User: The target is CoA pyrophosphatase, with this sequence: MSRFSDQSLERLEQIFSRRPAIEIEAPQYRRACVLVPLVRHDSGWSILFSRRSANLVAHGGQIAFPGGAVEEAETLEAAAVREAEEEVGIHAGAVELIGRLDDMVTNSGFLVAPFVGVIRERIDYVIQEAEVTEVFEVPIDALLDVALPEVRYVTFRDRQYPAYFYRYGEYEIWGLTGRMLKAFLDLVWQAV

The starting minibinder is: DDDDDDFFANFMVDFLAQVKLIAEQYLKSTDDEKKEKILKKVEEFEEEFNDEELIEYIRKFKR

Reply: Every structure and binding outcome discussed here is a computational prediction, not a measurement.

User: In the binder, Phe11 rests on target Ser108, and Asp14 forms a backbone hydrogen bond with target Val105. Would tryptophan in place of Phe11 and lysine in place of Asp14 be expected to raise or lower binding?

Reply: Lower it greatly, most likely. No reliable pose emerges. The bulkier ring or the reversed charge could be responsible.

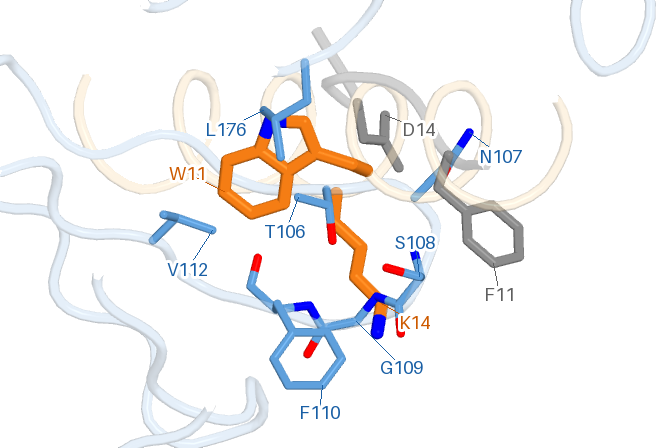
Trp11 and Lys14 overlaid on the earlier pose near target Thr106 and Ser108, with old side chains gray, new ones orange and target residues blue. These views use one predicted model apiece and draw its polar contacts as dashes; the discussion ignores those that don't recur across predictions.

User: Binder Phe8 touches target Arg52 and Ala64; Phe49 touches target Tyr161 and Pro162. Do glycine in place of Phe8 and valine in place of Phe49 tend to improve or spoil binding?

Reply: Seemingly neither, in the predictions, so the starting design stays. Gly8 only grazes target Gln62, and Val49 has no lasting partner. New packing elsewhere, on target Pro20 and Tyr153, may compensate.

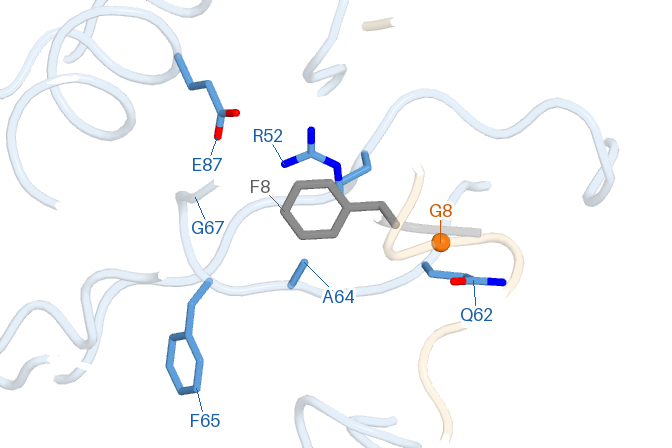
Glycine in place of Phe8, near target Arg52, Gln62 and Ala64.

User: What is your verdict on tyrosine in place of Asp5, which has no steady contact, and aspartate in place of Asn10, which hydrogen-bonds to target His59?

Reply: Favourable; predicted binding goes up, and this becomes the running best. Tyr5 packs against target Phe110, while Asp10 lies against target Asn107 and hydrogen-bonds to the backbone and side chain of target Ser108. Aromatic packing, a carboxylate anchoring that loop, or both may help.

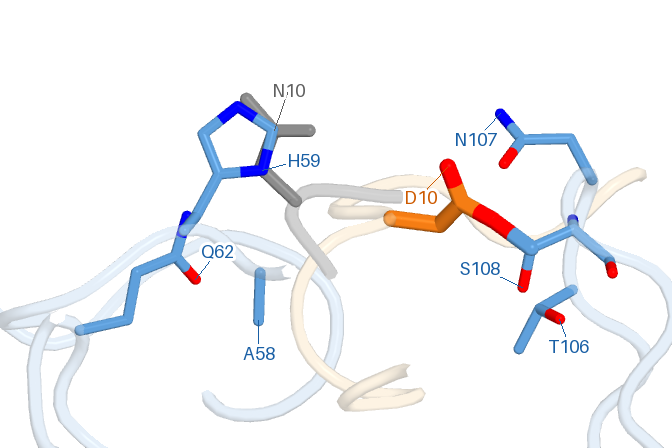
Aspartate in place of Asn10, near target His59, Asn107 and Ser108.

User: Binder Phe7 sits among target Val34, Phe110, Leu176 and their neighbours. Met12 pairs backbones with target Asn107 and touches target Val154 and Tyr161. Would histidine in place of Phe7 and leucine in place of Met12 raise or lower binding?

Reply: Lower it sharply, by prediction, leaving no dependable pose. Polar histidine may suit that hydrophobic pocket poorly, or branched leucine may not fit where flexible methionine does.

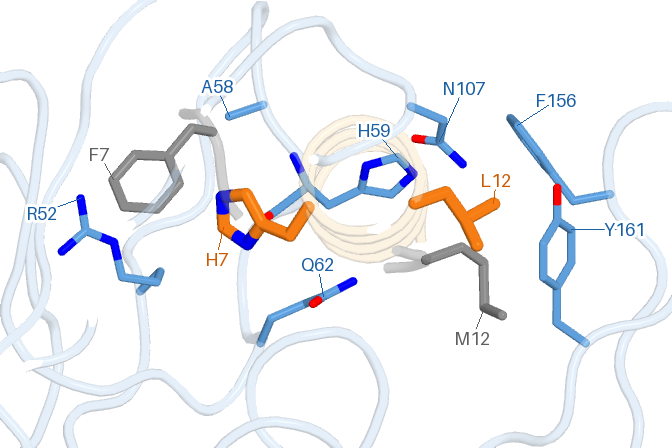
His7 and Leu12 overlaid on the earlier pose, near target His59, Asn107 and Tyr161.

User: Binder Leu16 brushes target Arg159, with which Asp51 forms a salt bridge. Do isoleucine in place of Leu16 and proline in place of Asp51 improve or spoil binding?

Reply: They are predicted to spoil it badly. The binder sits differently, with Ile16 against target Phe156 and Tyr161 and Pro51 lacking a steady contact. The lost salt bridge or altered backbone preferences may be the cause.

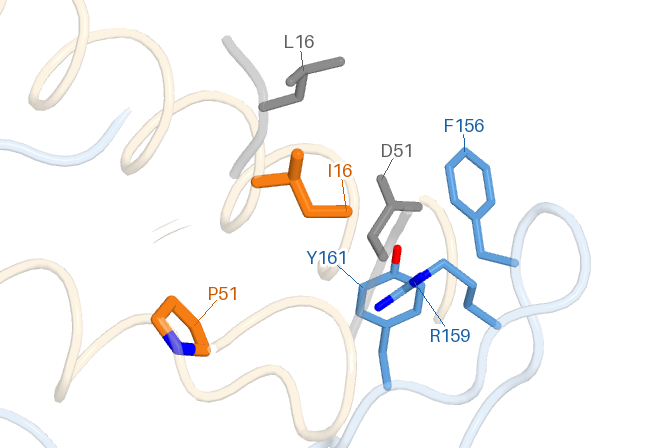
The Ile16 and Pro51 substitutions, with target Phe156, Arg159 and Tyr161.

User: How would you judge asparagine in place of Asp3, which pairs with target Arg30, and methionine in place of Phe15, which lies against target Tyr161 and Arg179?

Reply: Unfavourable; modelled binding goes down. Neutral Asn3 loses the salt bridge, while Met15 keeps both partners but perhaps fits them less well than a flat ring.

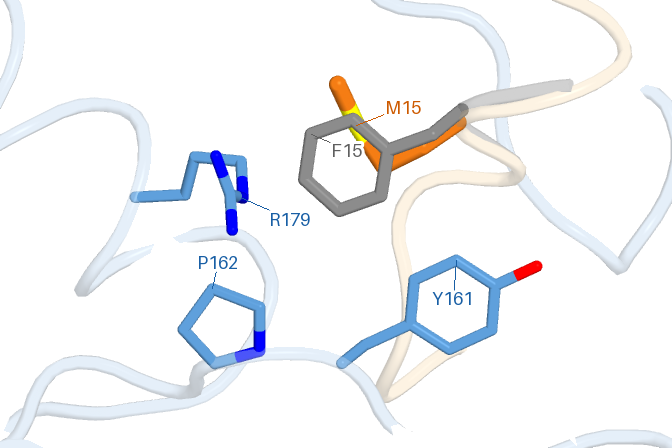
Methionine in place of Phe15, near target Tyr161, Pro162 and Arg179.

User: Relative to the running best, would alanine in place of that same Phe15 and glutamate in place of Leu16, which skims target Arg159, raise or lower binding?

Reply: Lower it, the predictions suggest. Ala15 keeps target Tyr161 but loses Arg179. New salt bridges, from Glu16 to target Arg159 and Asp14 to target Arg157, do not rescue it. Both trials removing this ring fare worse, hinting that it matters.

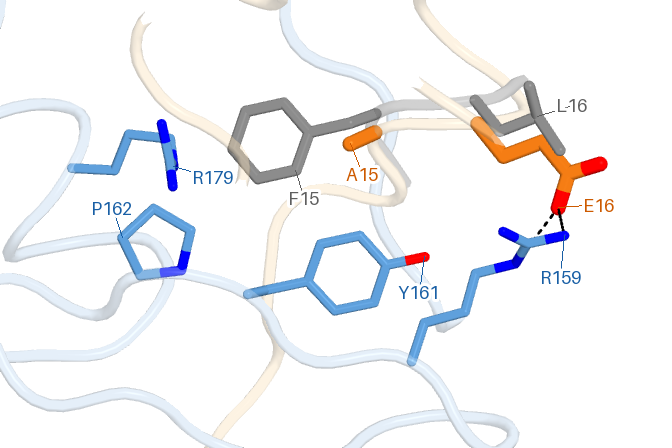
The Ala15 and Glu16 substitutions, near target Arg159, Tyr161 and Arg179.

User: Binder Phe7 occupies its hydrophobic pocket, and Phe8 touches target Val34, Arg52 and Ala64. Do methionine in place of Phe7 and leucine in place of Phe8 help or harm binding?

Reply: They tend to harm computed binding. The pose shifts, leaving Met7 with a backbone hydrogen bond to target His59 and Leu8 against target Trp174. These side chains may pack less effectively than the rings.

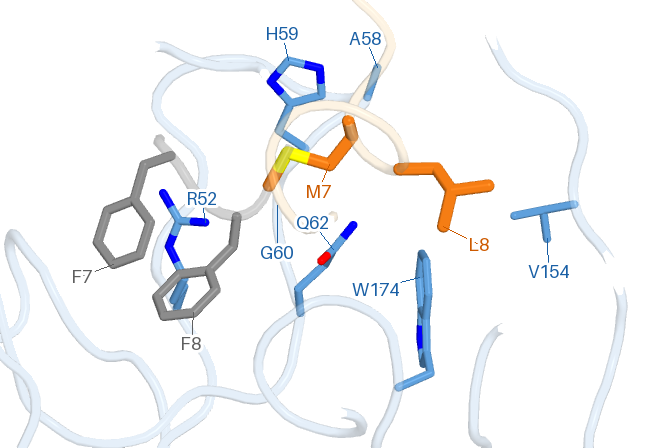
Met7 and Leu8 near target His59 and Trp174, with the old binder overlaid on the new pose.

User: What verdict would you give glycine in place of Asp6, which forms a salt bridge with target Arg52, and leucine in place of Met12, which contacts target Asn107, Val154 and Tyr161?

Reply: Unfavourable; expected binding falls. Gly6 loses the bridge. Leu12 keeps the backbone bond to target Asn107 but packs against target Phe156 instead. Either the missing charge or the repacking could explain it.

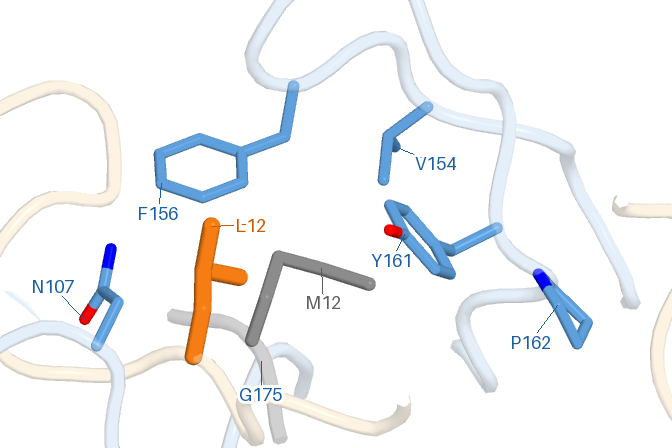
Leucine in place of Met12, near target Asn107, Phe156 and Tyr161.

User: Binder Val13 touches target Met104 and Arg179; Lys37 touches target Ile22 and bonds to the backbone of target Ala21. Would phenylalanine in place of Val13 and arginine in place of Lys37 raise or lower binding?

Reply: Raise it, by prediction, and both join the running best. Phe13 keeps valine's partners, and Arg37 bonds to the backbone of target Pro20. The pose shifts, adding contacts with target Thr106 and Ser108 while binder Phe7 leaves its pocket. Phe13 may cover the long methionine and arginine side chains better, though its effect is not isolated.

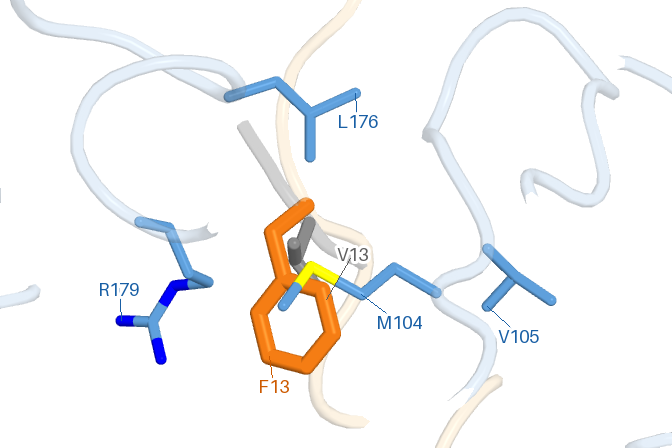
Phenylalanine in place of Val13, near target Met104 and Arg179.

User: Binder Phe7 now touches target His59 and Trp174, while Met12 retains target Asn107 and Tyr161. Do histidine in place of Phe7 and leucine in place of Met12 improve or spoil binding here?

Reply: They again spoil predicted binding severely. With no trustworthy pose, contacts cannot say why.

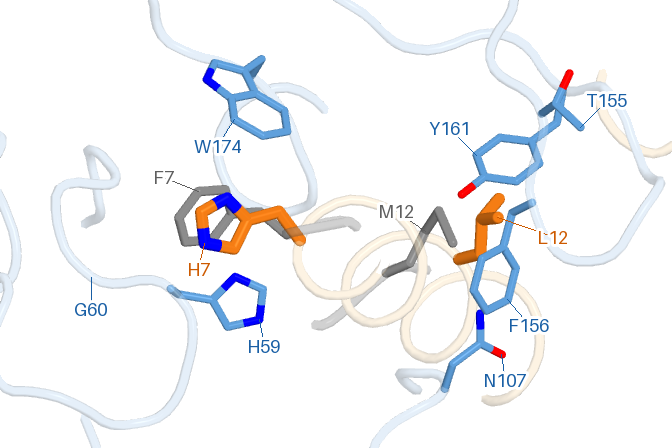
Leu12 and His7 overlaid on the earlier pose, near target His59, Tyr161 and Trp174.

User: What is the verdict on aspartate in place of Phe13, which covers target Met104 and Arg179, and tryptophan in place of Gln25, which hydrogen-bonds to the target backbone at Glu23 and Glu25?

Reply: Very unfavourable; modelled binding drops steeply. In a shifted pose, Asp13 forms a salt bridge with target Arg179 but leaves Met104, and Trp25 merely rests on target Glu25. The charge pair probably cannot repay the lost packing and hydrogen bonds.

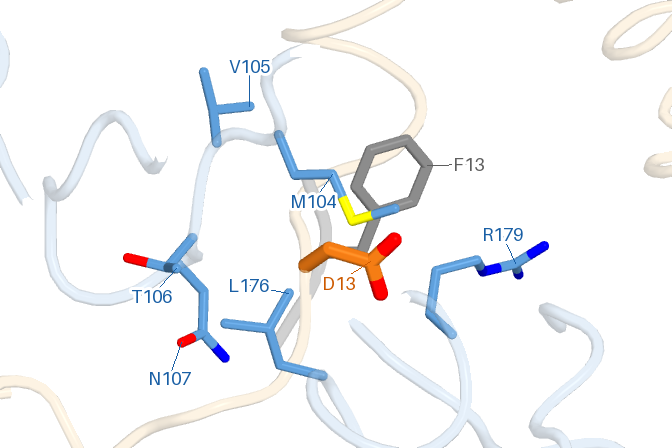
Aspartate in place of Phe13, near target Met104 and Arg179.

User: Would histidine in place of Phe7, beside target His59 and Trp174, and leucine in place of binder Ile22, against target Ile24, raise or lower binding?

Reply: Neither; predicted binding is about unchanged, and the running best stays. The pose shifts, His7 holds no steady contact, and Leu22 still meets target Ile24. This casts suspicion on Leu12, alone or combined with His7, in the earlier pairings.

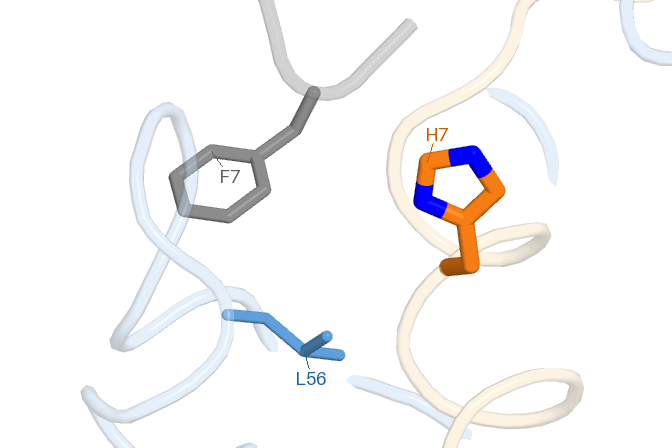
Histidine in place of Phe7 near target Leu56, with the old binder overlaid on the new pose.

User: Binder Met12 meets target Asn107 and Tyr161, and Ala17 just reaches target Tyr29 and Val105. Does leucine in place of both Met12 and Ala17 improve or spoil binding?

Reply: It is expected to spoil it greatly, and no convincing pose appears. Leu12 is again suspect, although Leu17 might also crowd the target.

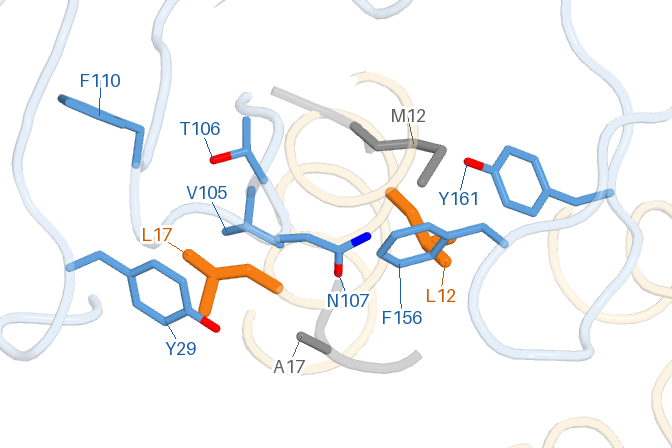
Leu12 and Leu17 overlaid on the earlier pose, near target Tyr29, Val105 and Asn107.

User: How would you rate glutamate in place of Asp4 and arginine in place of Glu36, where neither original residue steadily touches the target?

Reply: Neutral; computed binding is flat, probably because the new residues also stay unengaged. Neither is kept.

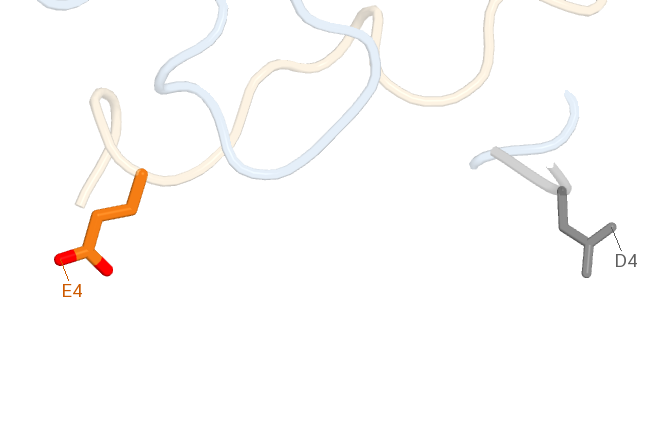
Glutamate in place of Asp4, with the old binder overlaid on the new pose and no target residue nearby.

User: Would leucine in place of Ala9, which touches target Phe156, and aspartate in place of Met12, still against target Asn107 and Tyr161, raise or lower binding?

Reply: Neither, the predictions suggest, so the running best stands. The pose shifts and Leu9 meets target Val57. Asp12 keeps the backbone pairing and adds hydrogen bonds to target Asn107 and Ser108, perhaps offsetting its lost packing on target Tyr161.

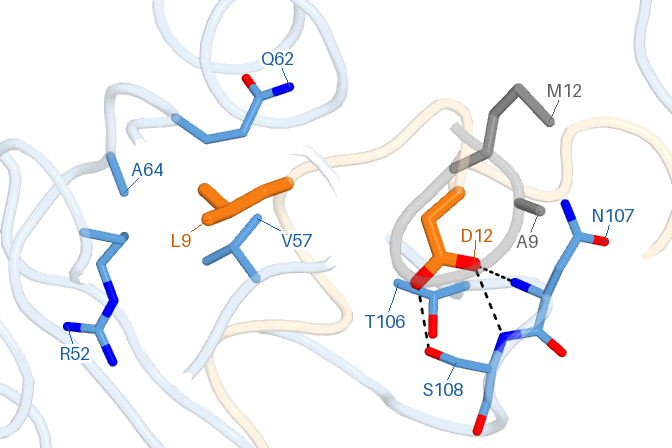
The Asp12 and Leu9 substitutions, near target Val57, Asn107 and Ser108.

User: Which design is best overall?

Reply: The one carrying Tyr5, Asp10, Phe13 and Arg37, which has a confidently modelled interface and is predicted to bind far better than the start: DDDDYDFFADFMFDFLAQVKLIAEQYLKSTDDEKKERILKKVEEFEEEFNDEELIEYIRKFKR

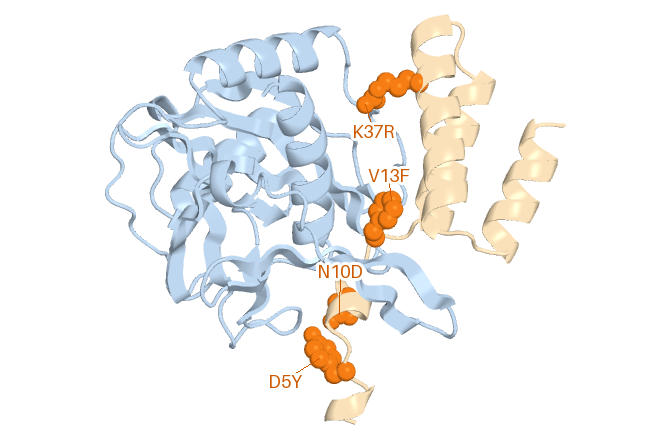
The final complex, with the target pale blue, the binder pale orange and substituted side chains as orange spheres.

User: What does this target want from a binder?

Reply: The predictions favour hydrogen bonds along target Asp103 to Ser108, supplied by binder Gln18 and the backbone of Asp10, Met12 and Asp14. Beside these, they favour aromatic rings, with Phe13 on target Met104 and Arg179 and Phe15 on target Tyr161. Hydrophobic binder Leu21 and Ile22 cover target Ile24, polar Gln25 and Arg37 bond to the nearby target backbone, and acidic Glu48, Asp51 and Glu53 engage target Arg179 or Arg159.

Because substitutions come in pairs, individual blame is uncertain. Still, the predictions argue against leucine at binder position 12 and, more tentatively, against removing the ring at 13 or 15, replacing both rings at 7 and 8, or pairing Trp11 with Lys14 or Ile16 with Pro51. Trading aromatic packing for a salt bridge does not appear to pay.